# Side-chain preferences of a nanobody designed against TonB

The starting design is a 126-residue nanobody modelled against a largely hydrophobic patch on the energy transducer TonB from Terriglobales. Its structures, like every effect on binding described here, are computed rather than measured.

Target sequence: MSFSRFKSWVARAALVAVIAASVTPSALADDRKIKSEVKPAYPELAKKMNVSGAVKVEIVITPAGTVKSAKALGGHPLLIEPSVEAAKKCKFEPGSGETTQVMTFNFKAAQ

Starting nanobody: EVQLVESGGGLVQPGGSLRLSCAASGRTSNIIIWAWFRQAPGQEREFVAGIDFVRGSLLYADSVRGRFTNSRDNSKNTLYLQMNSLRAEDTAVYYCAAITVDYSSGSPRPDIYRYWGQGTLVTVSS

Both chains are numbered sequentially, without an antibody scheme, and residues belong to the nanobody unless assigned to TonB. Ile32 in CDR1, Val54 in CDR2, and Val101 and Pro110 in CDR3 gather around TonB Pro77, while Ile99 and Ile112 meet TonB Leu78. Ile99 and the framework residue Phe37 rest against TonB Leu45, and Ile33 and Phe47 against TonB Met49. CDR2 supplies the hydrogen bonds: Asp52 to TonB His76, and Arg55 to TonB Ser52 and the backbone of TonB Asn50. Each mutant is built on, and compared with, the best design so far, called the baseline.

## 1. p.Ile32Asp + p.Val101Leu + p.Tyr113Leu

The mutant p.Ile32Asp + p.Val101Leu + p.Tyr113Leu is a poorer predicted binder than the starting design. Ile32 and Val101 originally lie against TonB Pro77, whereas Tyr113 has no consistent partner. The mutant cannot be placed reliably. A carboxylate beside the nonpolar proline ring is a plausible liability, but the substitutions cannot be judged separately.

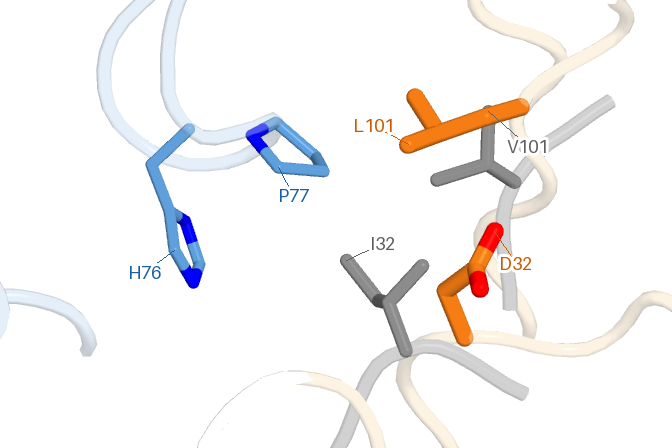
The substitutions p.Ile32Asp + p.Val101Leu, with old side chains in gray, new ones in orange, and TonB His76 and Pro77 in blue. Here and below, any dashes link polar atoms that lie close in one sampled model; the discussion ignores those that don't recur across predictions.

## 2. p.Ile32Val

On its own, p.Ile32Val is predicted to impair binding. Valine keeps the branched, nonpolar character of isoleucine but is a carbon shorter, and the complex no longer has a dependable arrangement. Position 32 may need the extra reach to cover TonB Pro77. The starting design remains the baseline.

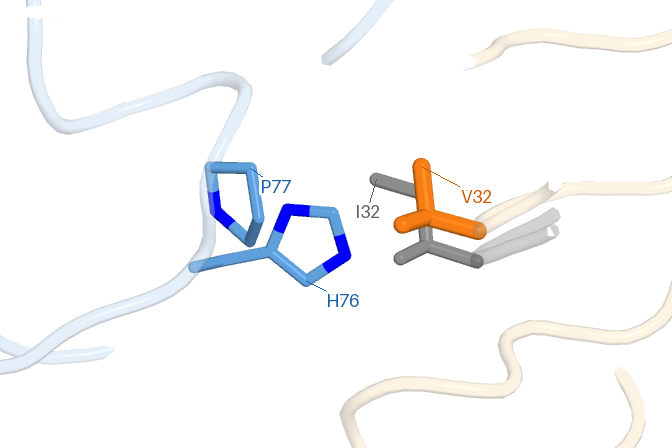
The p.Ile32Val substitution beside TonB His76 and Pro77.

## 3. p.Arg109Val

With p.Arg109Val comes a large predicted gain. This CDR3 arginine makes no lasting contact, whereas valine settles against TonB Ile80, Glu81 and Val84. A compact hydrophobic group probably suits this helical surface better than a long, charged one, since even glutamate offers nonpolar carbons along its side chain. The mutant becomes the baseline.

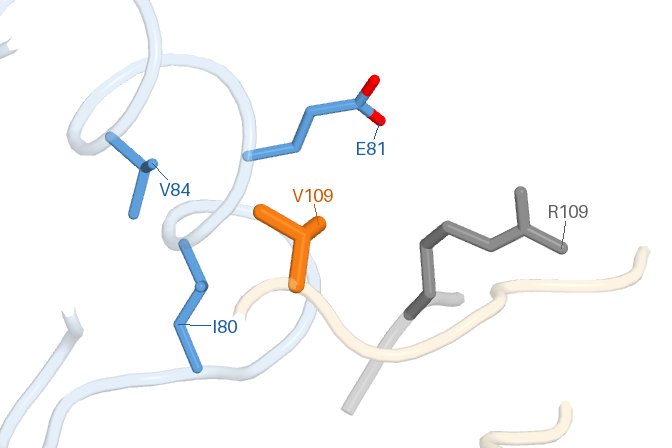
The p.Arg109Val site with TonB Ile80, Glu81 and Val84, the old binder superimposed on the new pose.

## 4. p.Val101Leu

The substitution p.Val101Leu is predicted to be severely damaging and is not kept. Leucine still meets TonB Pro77, but its neighbours rearrange: Ile112 trades TonB Pro77 for Leu78, Val109 loses TonB Val84, and Pro110 loses TonB Ile80. The larger side chain seems to keep its own contact at the expense of the rest of CDR3.

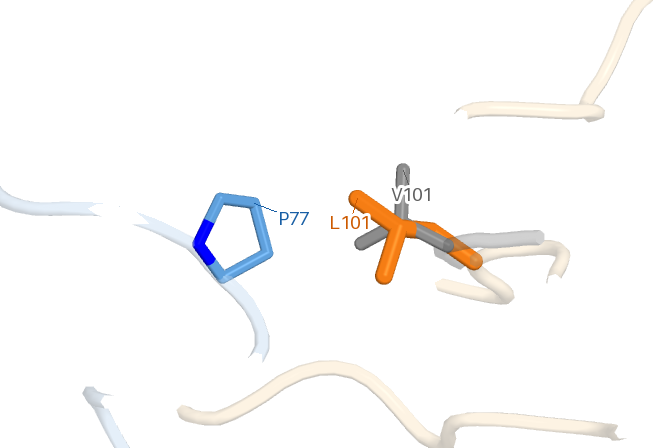
The p.Val101Leu substitution beside TonB Pro77.

## 5. p.Ile32Thr + p.Ile33Thr

A large predicted loss follows p.Ile32Thr + p.Ile33Thr. In the baseline, these isoleucines cover TonB Pro77 and Met49 respectively; in the mutant, the nanobody's position is uncertain. Threonine is also β-branched, but it is shorter and carries a hydroxyl, which probably makes the pair a poor match for these nonpolar partners. Both isoleucines stay.

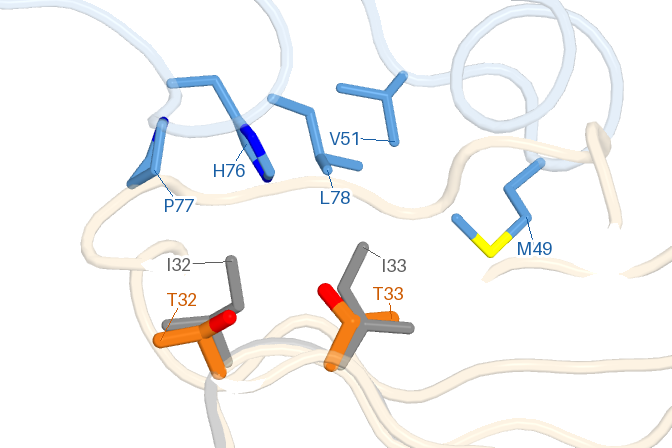
The p.Ile32Thr + p.Ile33Thr mutant overlaid on the earlier pose, with TonB Met49, Val51, His76, Pro77 and Leu78.

## 6. p.Arg55Lys + p.Val101Asp + p.Pro108Leu

Combining p.Arg55Lys + p.Val101Asp + p.Pro108Leu gives a much poorer predicted binder. Baseline Arg55 hydrogen-bonds to the TonB Ser52 backbone and leans on TonB His76, Val101 meets TonB Pro77, and Pro108 only skims the target. No trustworthy pose emerges for the mutant. Placing a charge at the hydrophobic position 101 could be costly, although that change is not isolated.

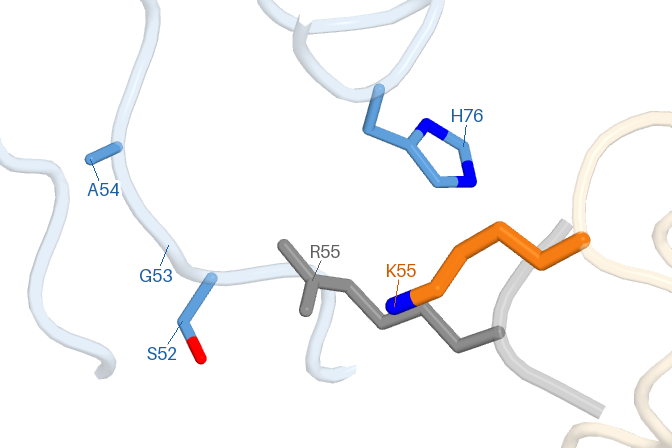
The p.Arg55Lys site with TonB Ser52, Gly53, Ala54 and His76.

## 7. p.Ile99Leu

The exchange p.Ile99Leu is predicted to impair binding sharply. Both isomers contact TonB Leu45 and Leu78, and the only loss elsewhere is between Phe37 and TonB Met49. Moving the branch point may disturb a close fit, but the contacts do not explain so large an effect. Ile99 is retained.

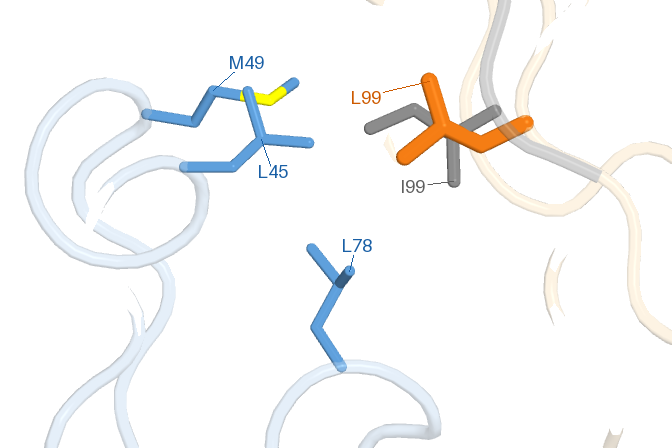
The p.Ile99Leu substitution among TonB Leu45, Met49 and Leu78.

## 8. p.Arg55Thr + p.Leu59Tyr + p.Pro110Thr

Together, p.Arg55Thr + p.Leu59Tyr + p.Pro110Thr are predicted to be highly damaging. The original residues span the interface, with Arg55 at TonB Ser52 and His76, Leu59 at TonB Met49, and Pro110 at TonB Ile80. The mutant's placement is unresolved, so shorter reach at 55, added bulk at 59 and a less constrained CDR3 all remain possible causes.

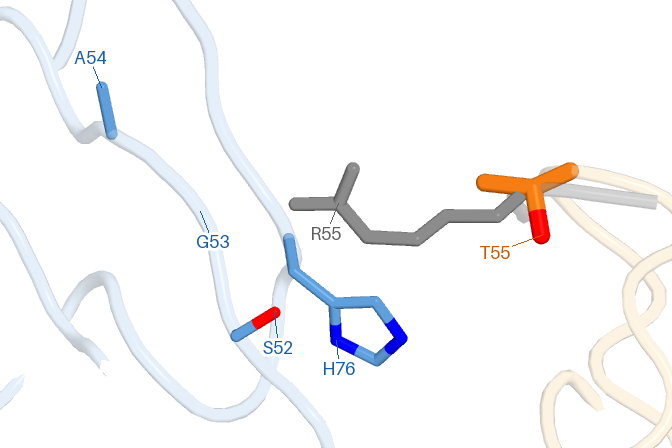
The p.Arg55Thr site overlaid on the earlier pose, with TonB Ser52, Gly53, Ala54 and His76.

## 9. p.Ile112Phe

Introducing p.Ile112Phe produces a large predicted loss. Isoleucine sits against TonB Pro77, whereas phenylalanine, despite its size, merely grazes it. The flat, rigid ring apparently cannot use the space that suits a branched aliphatic chain, so a larger hydrophobic residue need not give better packing. The baseline stands.

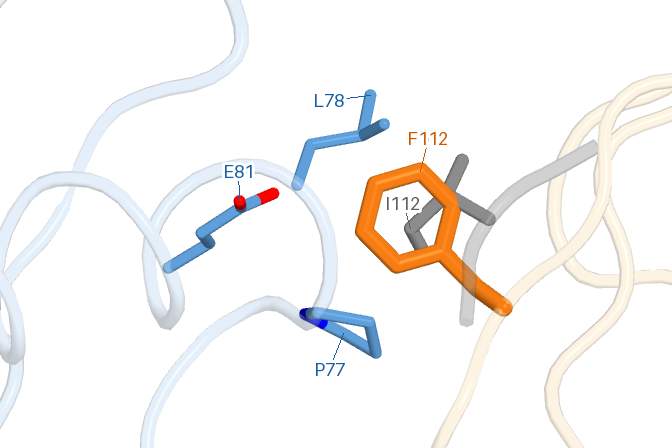
The p.Ile112Phe substitution with TonB Pro77, Leu78 and Glu81.

## 10. p.Asp52Pro + p.Arg55Gln + p.Leu59Met

The CDR2 mutant p.Asp52Pro + p.Arg55Gln + p.Leu59Met is a far poorer predicted binder. It replaces the hydrogen-bonding partners of TonB His76 and Ser52, along with a leucine resting on TonB Met49, and it has no well-defined binding mode. Proline cannot reproduce the aspartate's side-chain bond and may distort the loop, though its share of the loss is unknown.

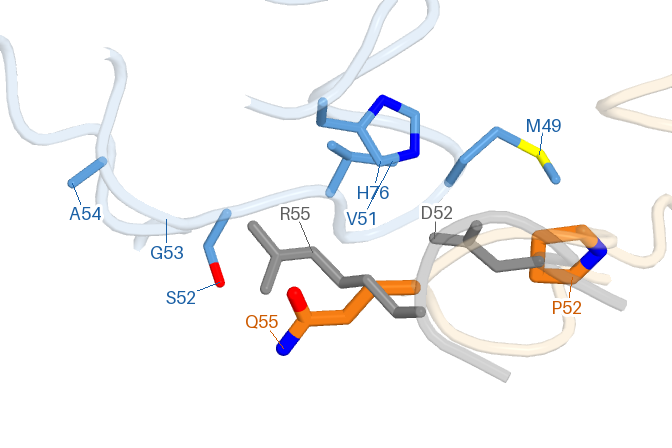
The p.Asp52Pro + p.Arg55Gln sites near TonB Met49, Val51, Ser52 and His76.

## 11. p.Pro108Thr

The substitution p.Pro108Thr is predicted to improve binding. Proline only brushes TonB Ala70, Ala72 and Ile80. Threonine lies against the TonB strand at Lys71 and Ala72 and hydrogen-bonds to the latter's backbone. Unlike proline, it has hydrogen-bond donors, which likely suit an accessible strand backbone. Nearby, Pro110 gains contact with TonB Pro77, and Ile112 with TonB Leu78. Thr108 joins Val109 in the baseline.

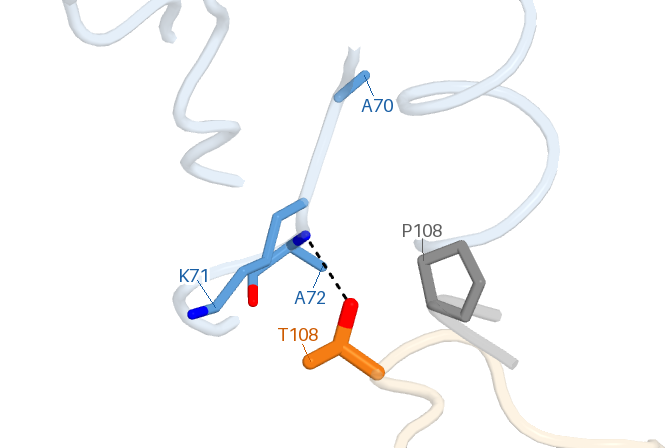
The p.Pro108Thr substitution alongside TonB Ala70, Lys71 and Ala72.

## 12. p.Ala35Val + p.Thr108Leu + p.Ile112Gln

For p.Ala35Val + p.Thr108Leu + p.Ile112Gln, the result is a large predicted loss. Leu108 meets TonB Ile80 instead of bonding to the strand, and Gln112 gives up TonB Pro77 and Leu78 for a glancing contact with TonB Glu81. Val35 newly reaches TonB Leu45 and Met49, but only just. The nanobody shifts, separating Phe37 from both those residues and moving Ile33 from TonB Met49 to Leu78. The lost hydrogen bond and disturbed hydrophobic packing may both contribute.

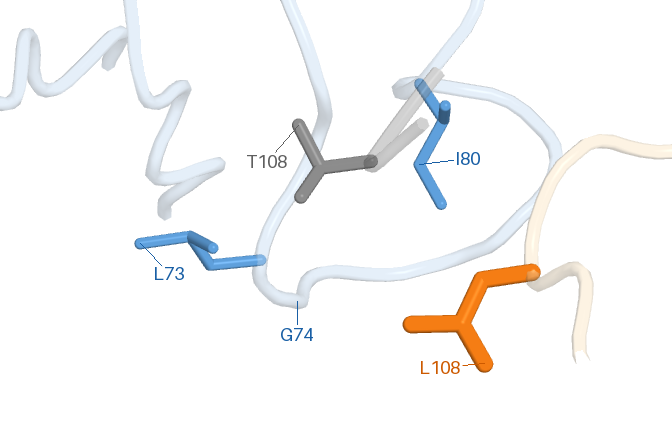
The p.Thr108Leu site with TonB Leu73, Gly74 and Ile80, the old binder superimposed on the new pose.

## 13. p.Asp52Pro + p.Leu59Gly + p.Pro110Lys

The combination p.Asp52Pro + p.Leu59Gly + p.Pro110Lys is predicted to impair binding greatly. Beforehand, Asp52 bonds to TonB His76, Leu59 lightly touches TonB Met49, and Pro110 fits against TonB Pro77 and Ile80. The new pose is too uncertain to assign contacts. Removing the aspartate and bringing a flexible, charged lysine to a nonpolar site are both plausible costs.

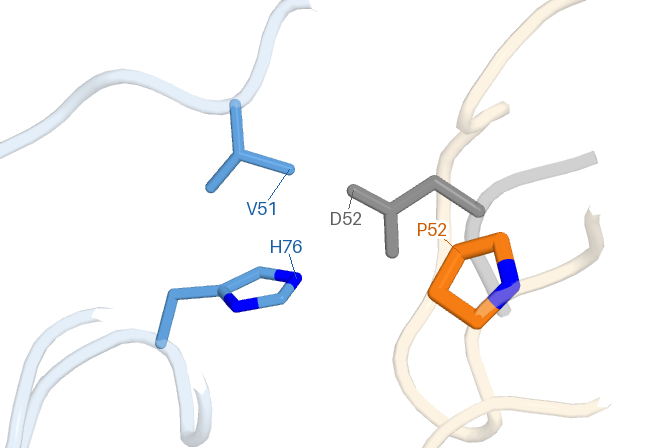
The p.Asp52Pro site with TonB Val51 and His76.

## 14. p.Arg55Asn + p.Gly56Arg

The pair p.Arg55Asn + p.Gly56Arg is predicted to be advantageous. Asn55 preserves the hydrogen bond to the TonB Ser52 backbone, while giving up arginine's additional bond to that serine and its contact with TonB His76. Neither glycine nor arginine at 56 engages the target consistently. A shorter side chain at 55 might hold the backbone with less loss of freedom, but the contacts do not establish the cause. Both substitutions are carried forward.

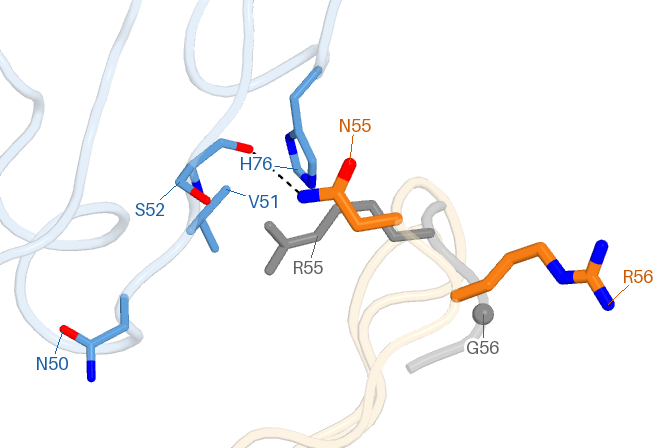
The p.Arg55Asn + p.Gly56Arg sites with TonB Asn50, Val51, Ser52 and His76.

## 15. p.Val101Ala + p.Ser104Pro + p.Tyr113Thr

With p.Val101Ala + p.Ser104Pro + p.Tyr113Thr, the nanobody is a much poorer predicted binder. Of the replaced residues, only Val101 has a steady partner, TonB Pro77, and the mutant finds no convincing orientation. Alanine may be too small to cover that ring, while the other changes could reshape CDR3. None is kept.

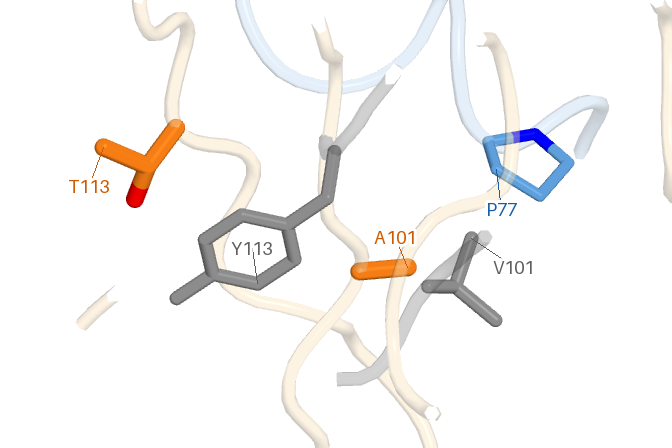
The p.Val101Ala + p.Tyr113Thr sites with TonB Pro77.

## 16. p.Asp52Gly + p.Leu59Thr + p.Val109Ile

The set p.Asp52Gly + p.Leu59Thr + p.Val109Ile is predicted to be strongly damaging. The nanobody moves, and each altered position disengages: 52 from TonB His76, 59 from TonB Met49, and 109 from TonB Glu81 and Val84. Phe37, Ile112 and Arg114 also lose TonB Met49, Leu78 and Leu45, respectively. Either trimming CDR2 or enlarging residue 109 could unseat the interface.

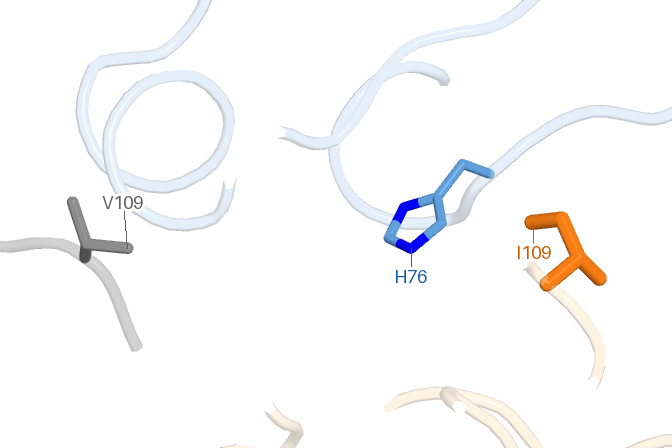
The p.Val109Ile site with TonB His76, the old binder superimposed on the new pose.

## 17. p.Ile31Thr + p.Asp111Arg + p.Arg114Val

The mutant p.Ile31Thr + p.Asp111Arg + p.Arg114Val is a better predicted binder and becomes the baseline. Positions 31 and 111 have no stable target contact before or after, and Val114 only brushes TonB Leu45, on which arginine rests. The unchanged Ile32, however, gains contact with TonB Leu78. This suggests an indirect adjustment of the loops, for which no single substitution can be credited.

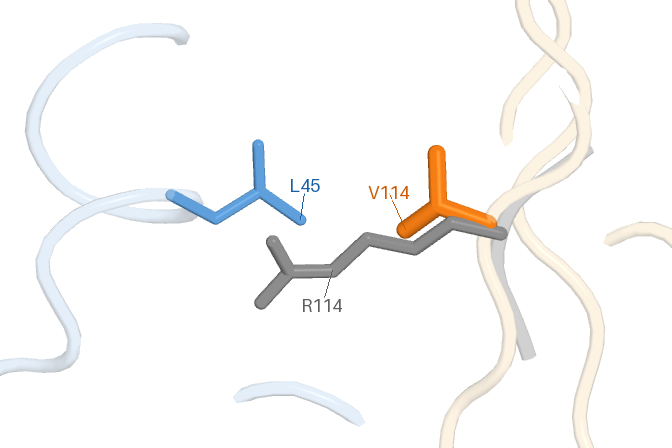
The p.Arg114Val site beside TonB Leu45.

## The resulting design and what TonB favors

The best design overall is mutant 17, a far better predicted binder than the start, with a confidently modelled interface. It carries p.Ile31Thr + p.Arg55Asn + p.Gly56Arg + p.Pro108Thr + p.Arg109Val + p.Asp111Arg + p.Arg114Val.

Final nanobody: EVQLVESGGGLVQPGGSLRLSCAASGRTSNTIIWAWFRQAPGQEREFVAGIDFVNRSLLYADSVRGRFTNSRDNSKNTLYLQMNSLRAEDTAVYYCAAITVDYSSGSTVPRIYVYWGQGTLVTVSS

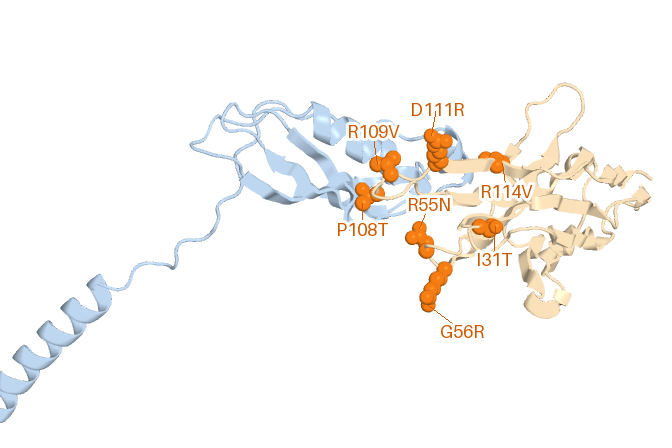
The whole final complex, with TonB in pale blue, the nanobody in pale orange, and side chains that differ from the start as orange spheres.

The predictions favor a closely fitted hydrophobic centre. Ile32, Val54, Val101, Pro110 and Ile112 surround TonB Pro77, while Ile33, Phe37, Phe47 and Ile99 cover the patch formed by TonB Leu45 and Met49. Shape appears to matter alongside hydrophobicity: single substitutions favor isoleucine over valine at 32, over leucine at 99 and over phenylalanine at 112, and valine over leucine at 101.

Around this centre, the predictions favor a compact nonpolar valine at 109 against the TonB helix and a hydrogen-bonding threonine at 108 against the TonB strand, each supported by an isolated change. They also favor Asp52 facing TonB His76 and Asn55, accompanied by Arg56, facing the TonB Ser52 backbone, although this evidence comes only from combined substitutions.

The changes to avoid are those that resize or rebranch the central aliphatic residues. With less certainty about individual causes, the predictions also disfavor removing Asp52 or placing polar or charged side chains at 32, 33, 101, 110 or 112.